The target was a bacterial NIPSNAP domain-containing protein.

Target sequence: MPVVSQVNEPIHELRIYEIFKNNKEAFHERFRDHAARIMKTYGFKIVAIWESEQPNRTEFVYLLEWPDKKTLDDSWAKFKADKEWIEIKKQMAAKHGELVGEIQDRVLYLKDYSPSKSLLVNR

Starting minibinder sequence: MSRAEREVERATRLIRSGGRGASRREIRRIIRAAFRALLDALDDDDEARSLYHRLLRALGSPDFRRELRRFRREFERQAALFRAREARARRR

Predicted starting complex, target first:
């Protein structure tokens, strides 16, 4: 089923990361202090960040806004190849072990009937 | 062929067959070795790490052999990325 997005209509990406109760503080440090900053240099627009707690599962959830799928793909490729980010992941894993488990990634299209009109990141 | 390349290839064959002829413990060992190589070569890529955890979780299932086969395409994509990285490194 094709979903046609207008040239100036953004798309969204929901990321759901399994994180671990015993070292989730290290995960938050890595994301808050390093990943978010580096992501911004590659055009990532973070709309919101959440944590979800279940009896057997802790999840880190964030919503991104992108102008189109091509930008999403290009920016992710650049972020994943960033040398500072690669080194930070290596050092944090050596110090704290694994910080991330399963990841779910969903591209979303805001519906006309959505009551929310303010998904855009500031400015 | 490097040790890393052999480990990834061994896991590829294992996943294709659902681990036929191997115990759950042996399968876990083979998968862990392959992902040590994959994650190192792919700079601890989040998608590769996610696949690793999903494969380990599948091994806990009573139907783990069938579950392993369901990951074939996804694992082969990661293995292809690994081989591309290894080929690039060899040319330097």
């Amino acid at each position: 089923m094709p979903v046609v997005s207008q040239v100036n209509e953004p798309i969204h990406e929901l990321r759901i990361y399994e994180i671990f109760k015993n070292n989730k503080e290290a995960f938050h440090e890595r994301f808050r202090d390093h990943a978010a900053r580096i992501m911004k240099t590659y055009g990532f627009k973070i709309v919101a960040i959440w944590e979800s707690e279940q009896p057997n599962r802790t999840e880190f959830v964030y919503l991104l806004e992108w102008p189109d799928k091509k930008t999403l793909d290009d920016s992710w490729a650049k972020f994943k190849a960033d040398k500072e980010w690669i080194e930070i992941k290596k050092q944090m894993a050596a110090k704290h072990g694994e910080l991330v488990g399963e990841i779910q990634d969903r591209v979303l299209y805001l519906k006309d009937y959505s009551p929310s009109k303010s998904l855009l990141v500031n400015r | 062929m490097s040790r890393a390349e052999r480990e990834v290839e061994r896991a590829t064959r294992l996943i294709r067959s659902g681990g036929r002829g191997a115990s759950r413990r042996e399968i876990r060992r083979i998968i862990r070795a392959a992902f040590r190589a994959l994650l190192d070569a792919l700079d601890d890529d989040d998608e590769a790490r996610s696949l690793y955890h999903r494969l380990l979780r599948a091994l806990g299932s009573p139907d783990f052999r069938r579950e392993l086969r369901r990951f074939r395409r996804e694992f082969e994509r990661q293995a292809a990325l690994f081989r591309a990285r290894e080929a690039r490194a060899r040319r330097r």

All structures here were computed, and each reported effect on binding came from a calculation rather than an experiment.

The first variant changed E to R at position 47 and R to V at position 49, both in the binder's third helix. E47 had formed a salt bridge with target K80, and R49 with target E98. The result was likely a far poorer binder than the starting design, which remained the reference. It could not be placed reliably on the target. Reversing one charge and removing another probably broke both pairings, though their effects were not separated.

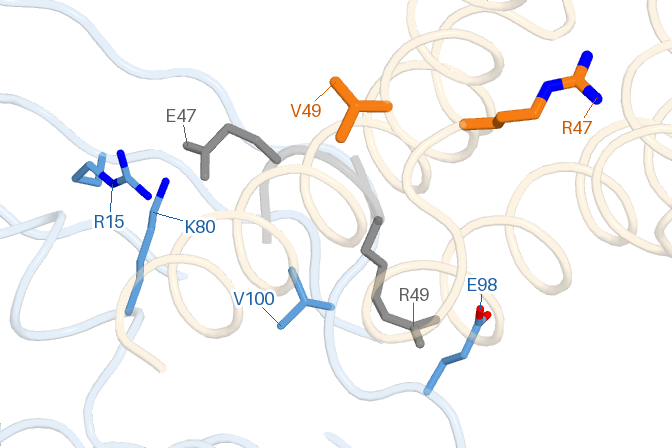
E to R at position 47 and R to V at position 49, laid onto the reference pose near target R15, K80, E98 and V100, with old side chains gray, new ones orange and target residues blue. Dashes in these pictures mark polar contacts in a single prediction; the text counts only contacts that most of the models share.

The next edit was S to A at position 50, in the same helix. S50 had rested against target E102 and I103 and hydrogen-bonded to the I103 backbone. Compared with the reference, this produced looser predicted binding, with an uncertain placement. Alanine is essentially serine without its hydroxyl, so the lost hydrogen bond was the likely cost.

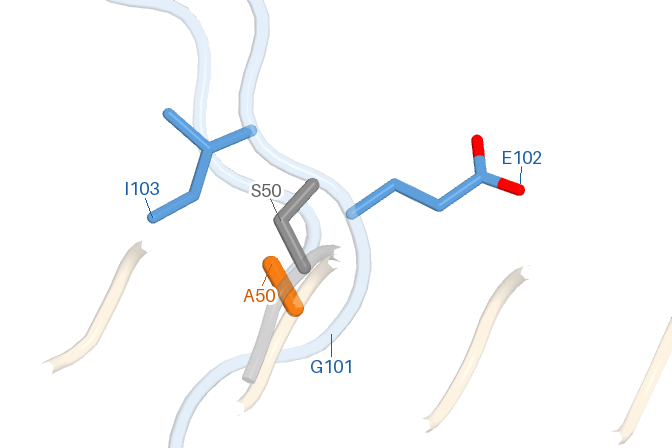
S to A at position 50, with target G101, E102 and I103.

D to A at position 43 altered the loop before that helix, where D43 had leaned on target I86 and made a backbone hydrogen bond to target K89. The edit was predicted to loosen binding greatly and left no dependable model of the complex. Alanine retains the backbone groups, so its side chain may have been too short to cover I86, or may have shifted the loop.

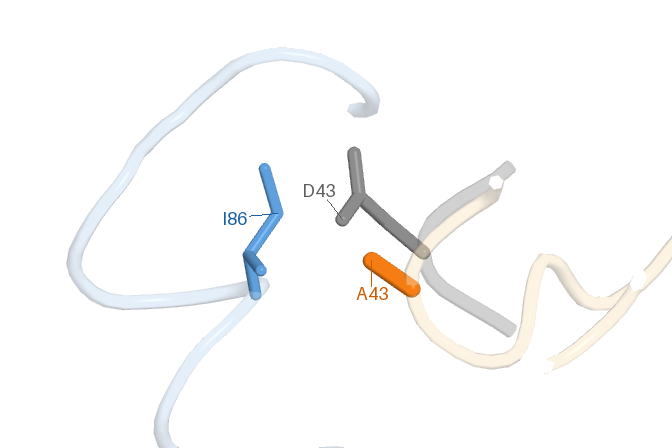
D to A at position 43, with target I86.

Another variant carried D to F at position 46, early in the third helix, where D46 had touched target I103. It performed far worse than the reference in the prediction, and its binding position was unresolved. A ring might seem a good partner for isoleucine, but it probably added too much bulk or sacrificed a useful charge near the target's arginines.

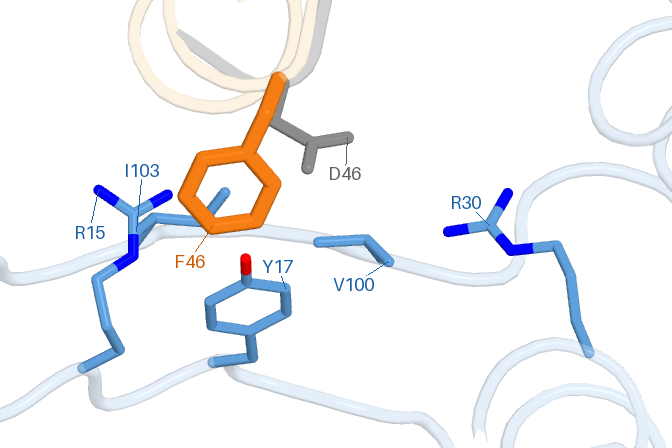
D to F at position 46, laid onto the reference pose near target R15, Y17, R30, V100 and I103.

E to V at position 47 was then paired with R to A at position 54. E47 had bridged to target K80, and R54 had lain against target E102. Grafting both onto the reference sharply loosened its modelled grip, leaving the contacts unknown. Valine cannot form a salt bridge and alanine has little reach, so either loss could have been responsible.

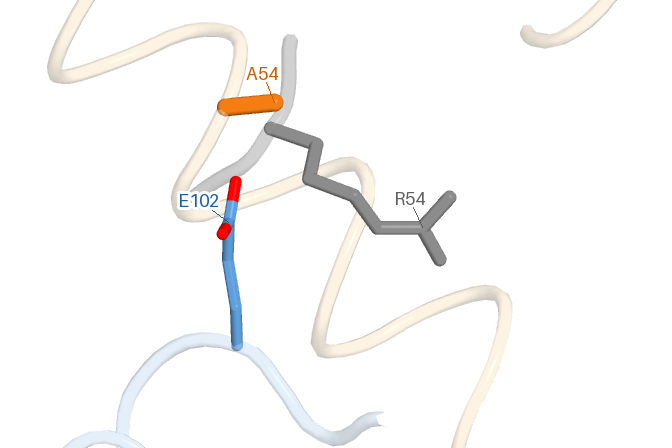
R to A at position 54, with target E102.

E to D at position 47 shortened the side chain that paired with target K80 while keeping its charge. The binder ended up with better predicted binding and became the reference. D47 bridged to both target R15 and K80, suggesting that the shorter acid sat better between them. Binder D45 also settled against K80, and D46 gained a salt bridge with target R30. In exchange, D46 left I103 and binder R57 lost its bridge to target E18.

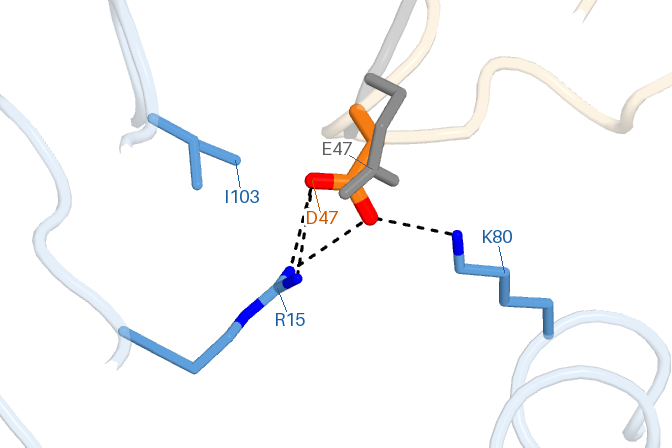
E to D at position 47, with target R15, K80 and I103.

The following variant combined D to I at position 46, which now paired with target R30, and R to A at position 54, which touched target E102. It was likely a much poorer binder than the reference, with no trustworthy placement. Losing the R30 salt bridge was a plausible cause, but the shortened residue 54 may also have contributed.

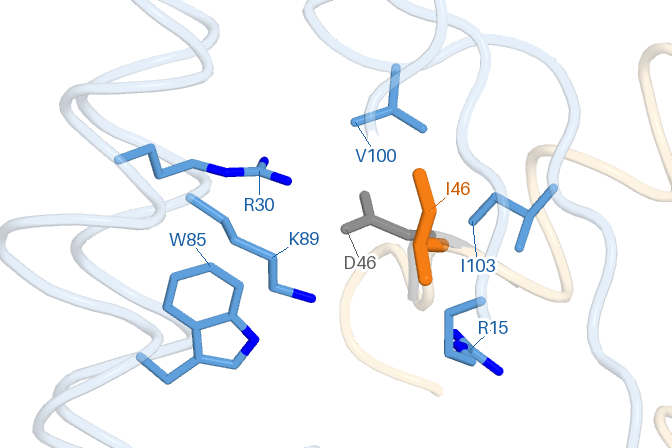
D to I at position 46, laid onto the reference pose near target R15, R30, W85, K89, V100 and I103.

D to E at position 47 came next, with R to A at position 88. D47 had bridged target R15 and K80, while R88, in the binder's fourth helix, had no lasting target contact. Together they produced far looser computed binding and an uncertain complex. The longer acid probably fitted less well, but the starting design had accommodated it, so an indirect effect from position 88 remained possible.

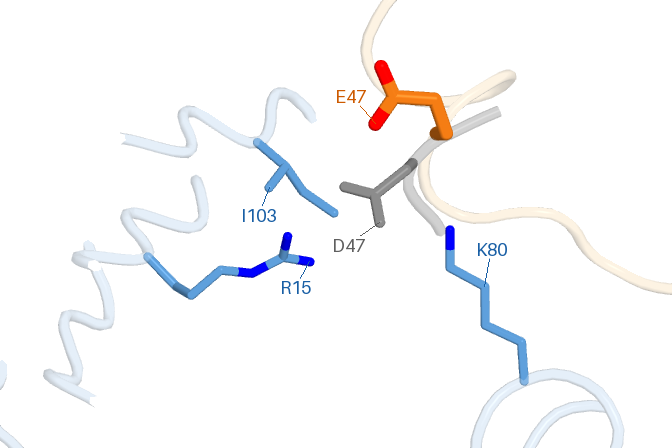
D to E at position 47, with target R15, K80 and I103.

D to N at position 47 replaced the acid facing target R15 and K80 with an amide of similar size. Introduced alone, it was predicted to weaken binding severely, and no reliable arrangement emerged. With shape nearly preserved, negative charge appeared to be what this site required.

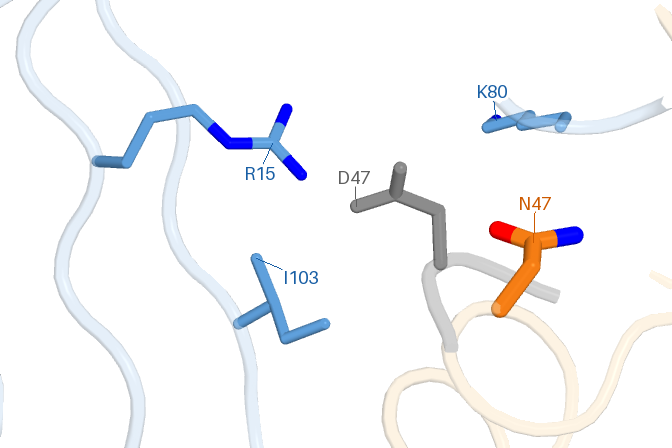
D to N at position 47, with target R15, K80 and I103.

One variant joined R to E at position 3 with D to H at position 43. R3, in the first helix, had made no steady target contact, while D43 had touched target I86 and bonded through its backbone to K89. The variant was predicted to outperform the reference and replaced it. H43 kept those contacts, and E3 stayed out of the interface. Binder D46 gained contact with target V100, while H53 lost its hydrogen bond to target E98. Position 43 apparently needed some bulk more than a negative charge, but the contacts did not explain the gain or assign it to either edit.

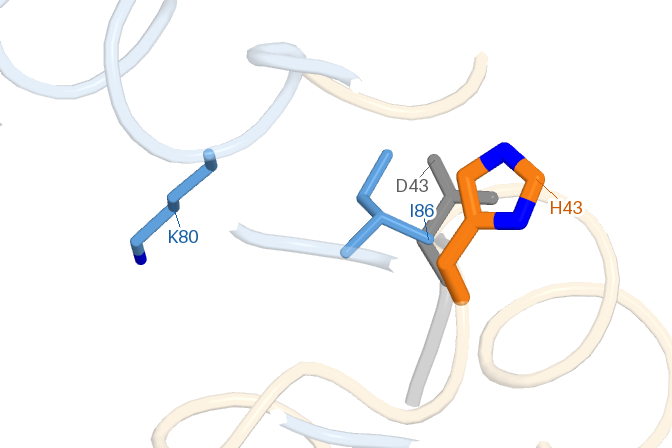
D to H at position 43, with target K80 and I86.

D to E at position 45 was combined with D to S at position 47. Both aspartates had paired with target K80, and D47 with R15 too. The edits greatly loosened the reference's predicted grip and left its placement in doubt. Losing the charge at 47 probably hurt again, and the effect of the longer acid at 45 could not be separated.

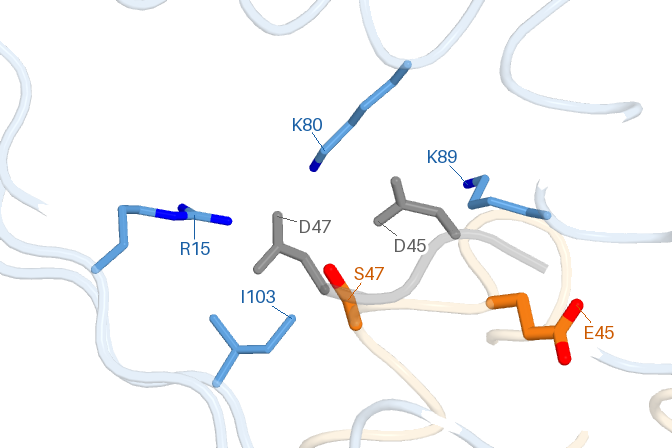
D to E at position 45 and D to S at position 47, with target R15, K80, K89 and I103.

D to N at position 46 neutralized a residue that had bridged to target R30 and touched V100. The binder ended up binding far worse in the model, with no settled position. Since asparagine adds almost no bulk, the missing charge was the likely reason, consistent with the phenylalanine and isoleucine variants.

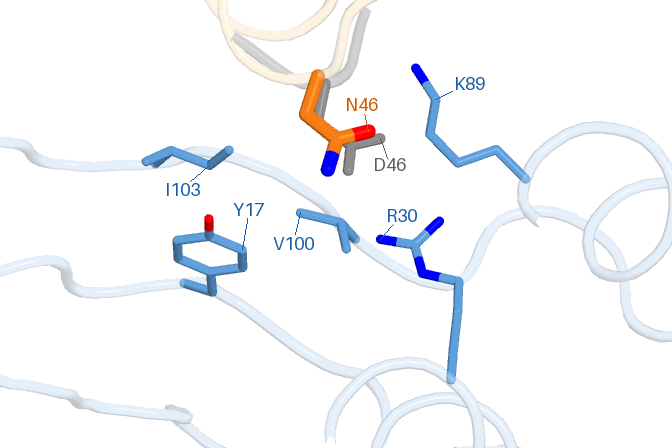
D to N at position 46, laid onto the reference pose near target Y17, R30, K89, V100 and I103.

S to H at position 50 enlarged the residue that lay against target E102 and I103 and bonded to the I103 backbone. This was likely a far poorer binder, and its contacts could not be established. Histidine can hydrogen-bond, but its ring probably crowded the target. Taken with the alanine result, this suggested a need for both small size and a hydroxyl.

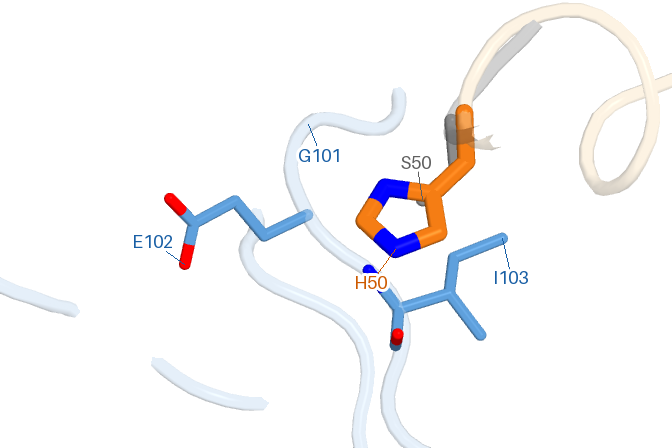
S to H at position 50, with target G101, E102 and I103.

D to M at position 46 and R to M at position 49 replaced the salt-bridge partners of target R30 and E98, respectively. D46 had also touched V100. The pair produced much looser predicted binding, without a credible bound structure. Methionine's flexible, nonpolar chain presumably could not substitute for charge, although the individual costs were unknown.

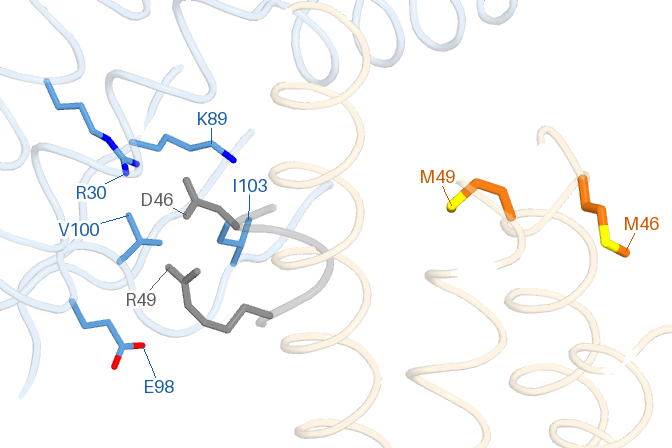
D to M at positions 46 and R to M at position 49, laid onto the reference pose near target R30, K89, E98, V100 and I103.

D to N at position 47 was tried again, now in the reference carrying E3 and H43, where D47 still bridged target R15 and K80. It was predicted to loosen binding drastically, and the placement was again unreliable. The apparent need for an acid thus held in both backgrounds.

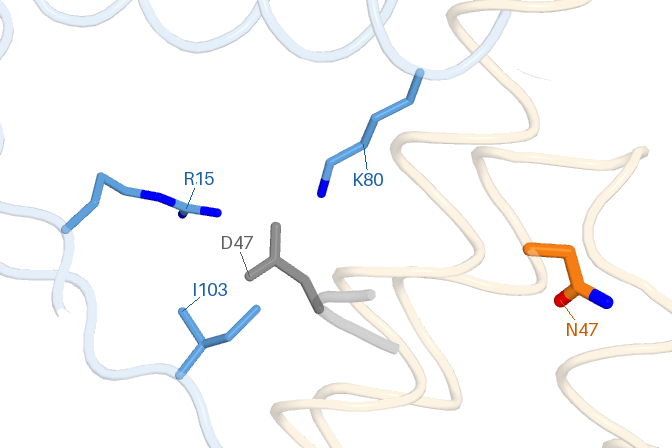
D to N at position 47, laid onto the reference pose near target R15, K80 and I103.

H to V at position 53 came with E to L at position 86. Binder H53 had by then only grazed target E98, and binder E86, in the fourth helix, had no persistent target contact. The variant was predicted to perform better and became the reference. V53 just brushed target G101 and E102, and L86 stayed clear of the interface. Binder D44 regained its backbone hydrogen bond to target K89, while D46 left V100. Binder R57 recovered its bridge to target E18, though it came close to the like-charged target R57. The smaller valine may have let the helix resettle, but neither edit was tested alone.

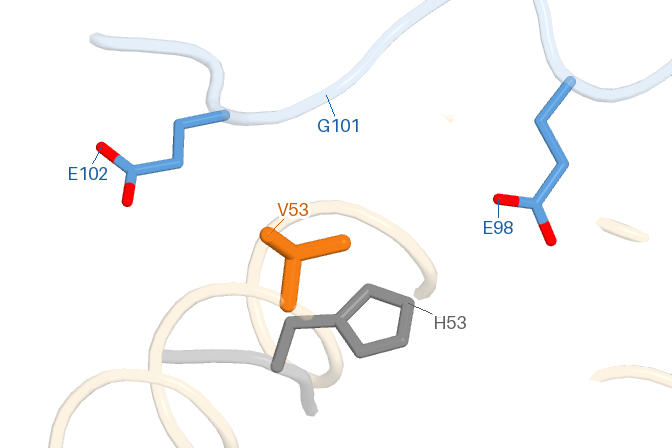
H to V at position 53, with target E98, G101 and E102.

This was the best design overall, predicted to bind far better than the start, with a confidently modelled interface. It carried R to E at position 3, D to H at 43, E to D at 47, H to V at 53 and E to L at 86.

Final sequence: MSEAEREVERATRLIRSGGRGASRREIRRIIRAAFRALLDALHDDDDARSLYVRLLRALGSPDFRRELRRFRREFERQAALFRARLARARRR

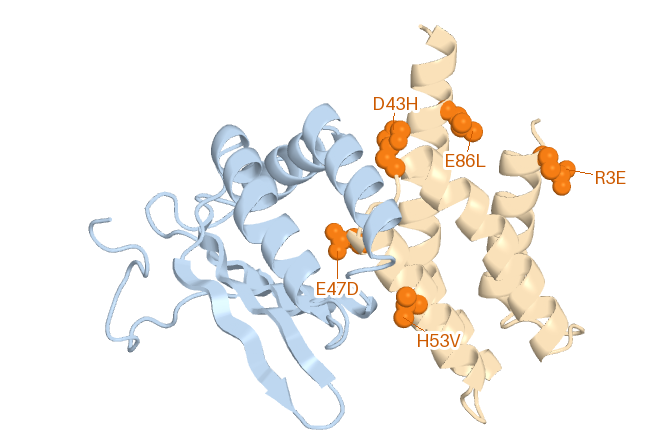
The whole final complex, with the target pale blue, the binder pale orange and side chains that differ from the start as orange spheres.

The predictions favored an acidic stretch where the binder's loop entered its third helix: D45 against target K80, D46 against R30, and D47 between R15 and K80. The evidence was clearest at 46 and 47, where even asparagine was heavily penalized, and aspartate was preferred to glutamate at 47. Position 50 favored serine, small enough to reach the target I103 backbone with its hydroxyl. Position 43 accepted aspartate or histidine against target I86 and, with D44, offered backbone bonds to K89.

Farther along the helix, binder R49, R54 and R57 met the target's acidic E98, E102 and E18. These arginines looked worth keeping, though none was edited alone, whereas position 53 accommodated valine with little contact. The predictions argued against neutral or positive residues at 47, neutral or hydrophobic ones at 46, alanine at 43, and either removing the hydroxyl or adding a ring at 50.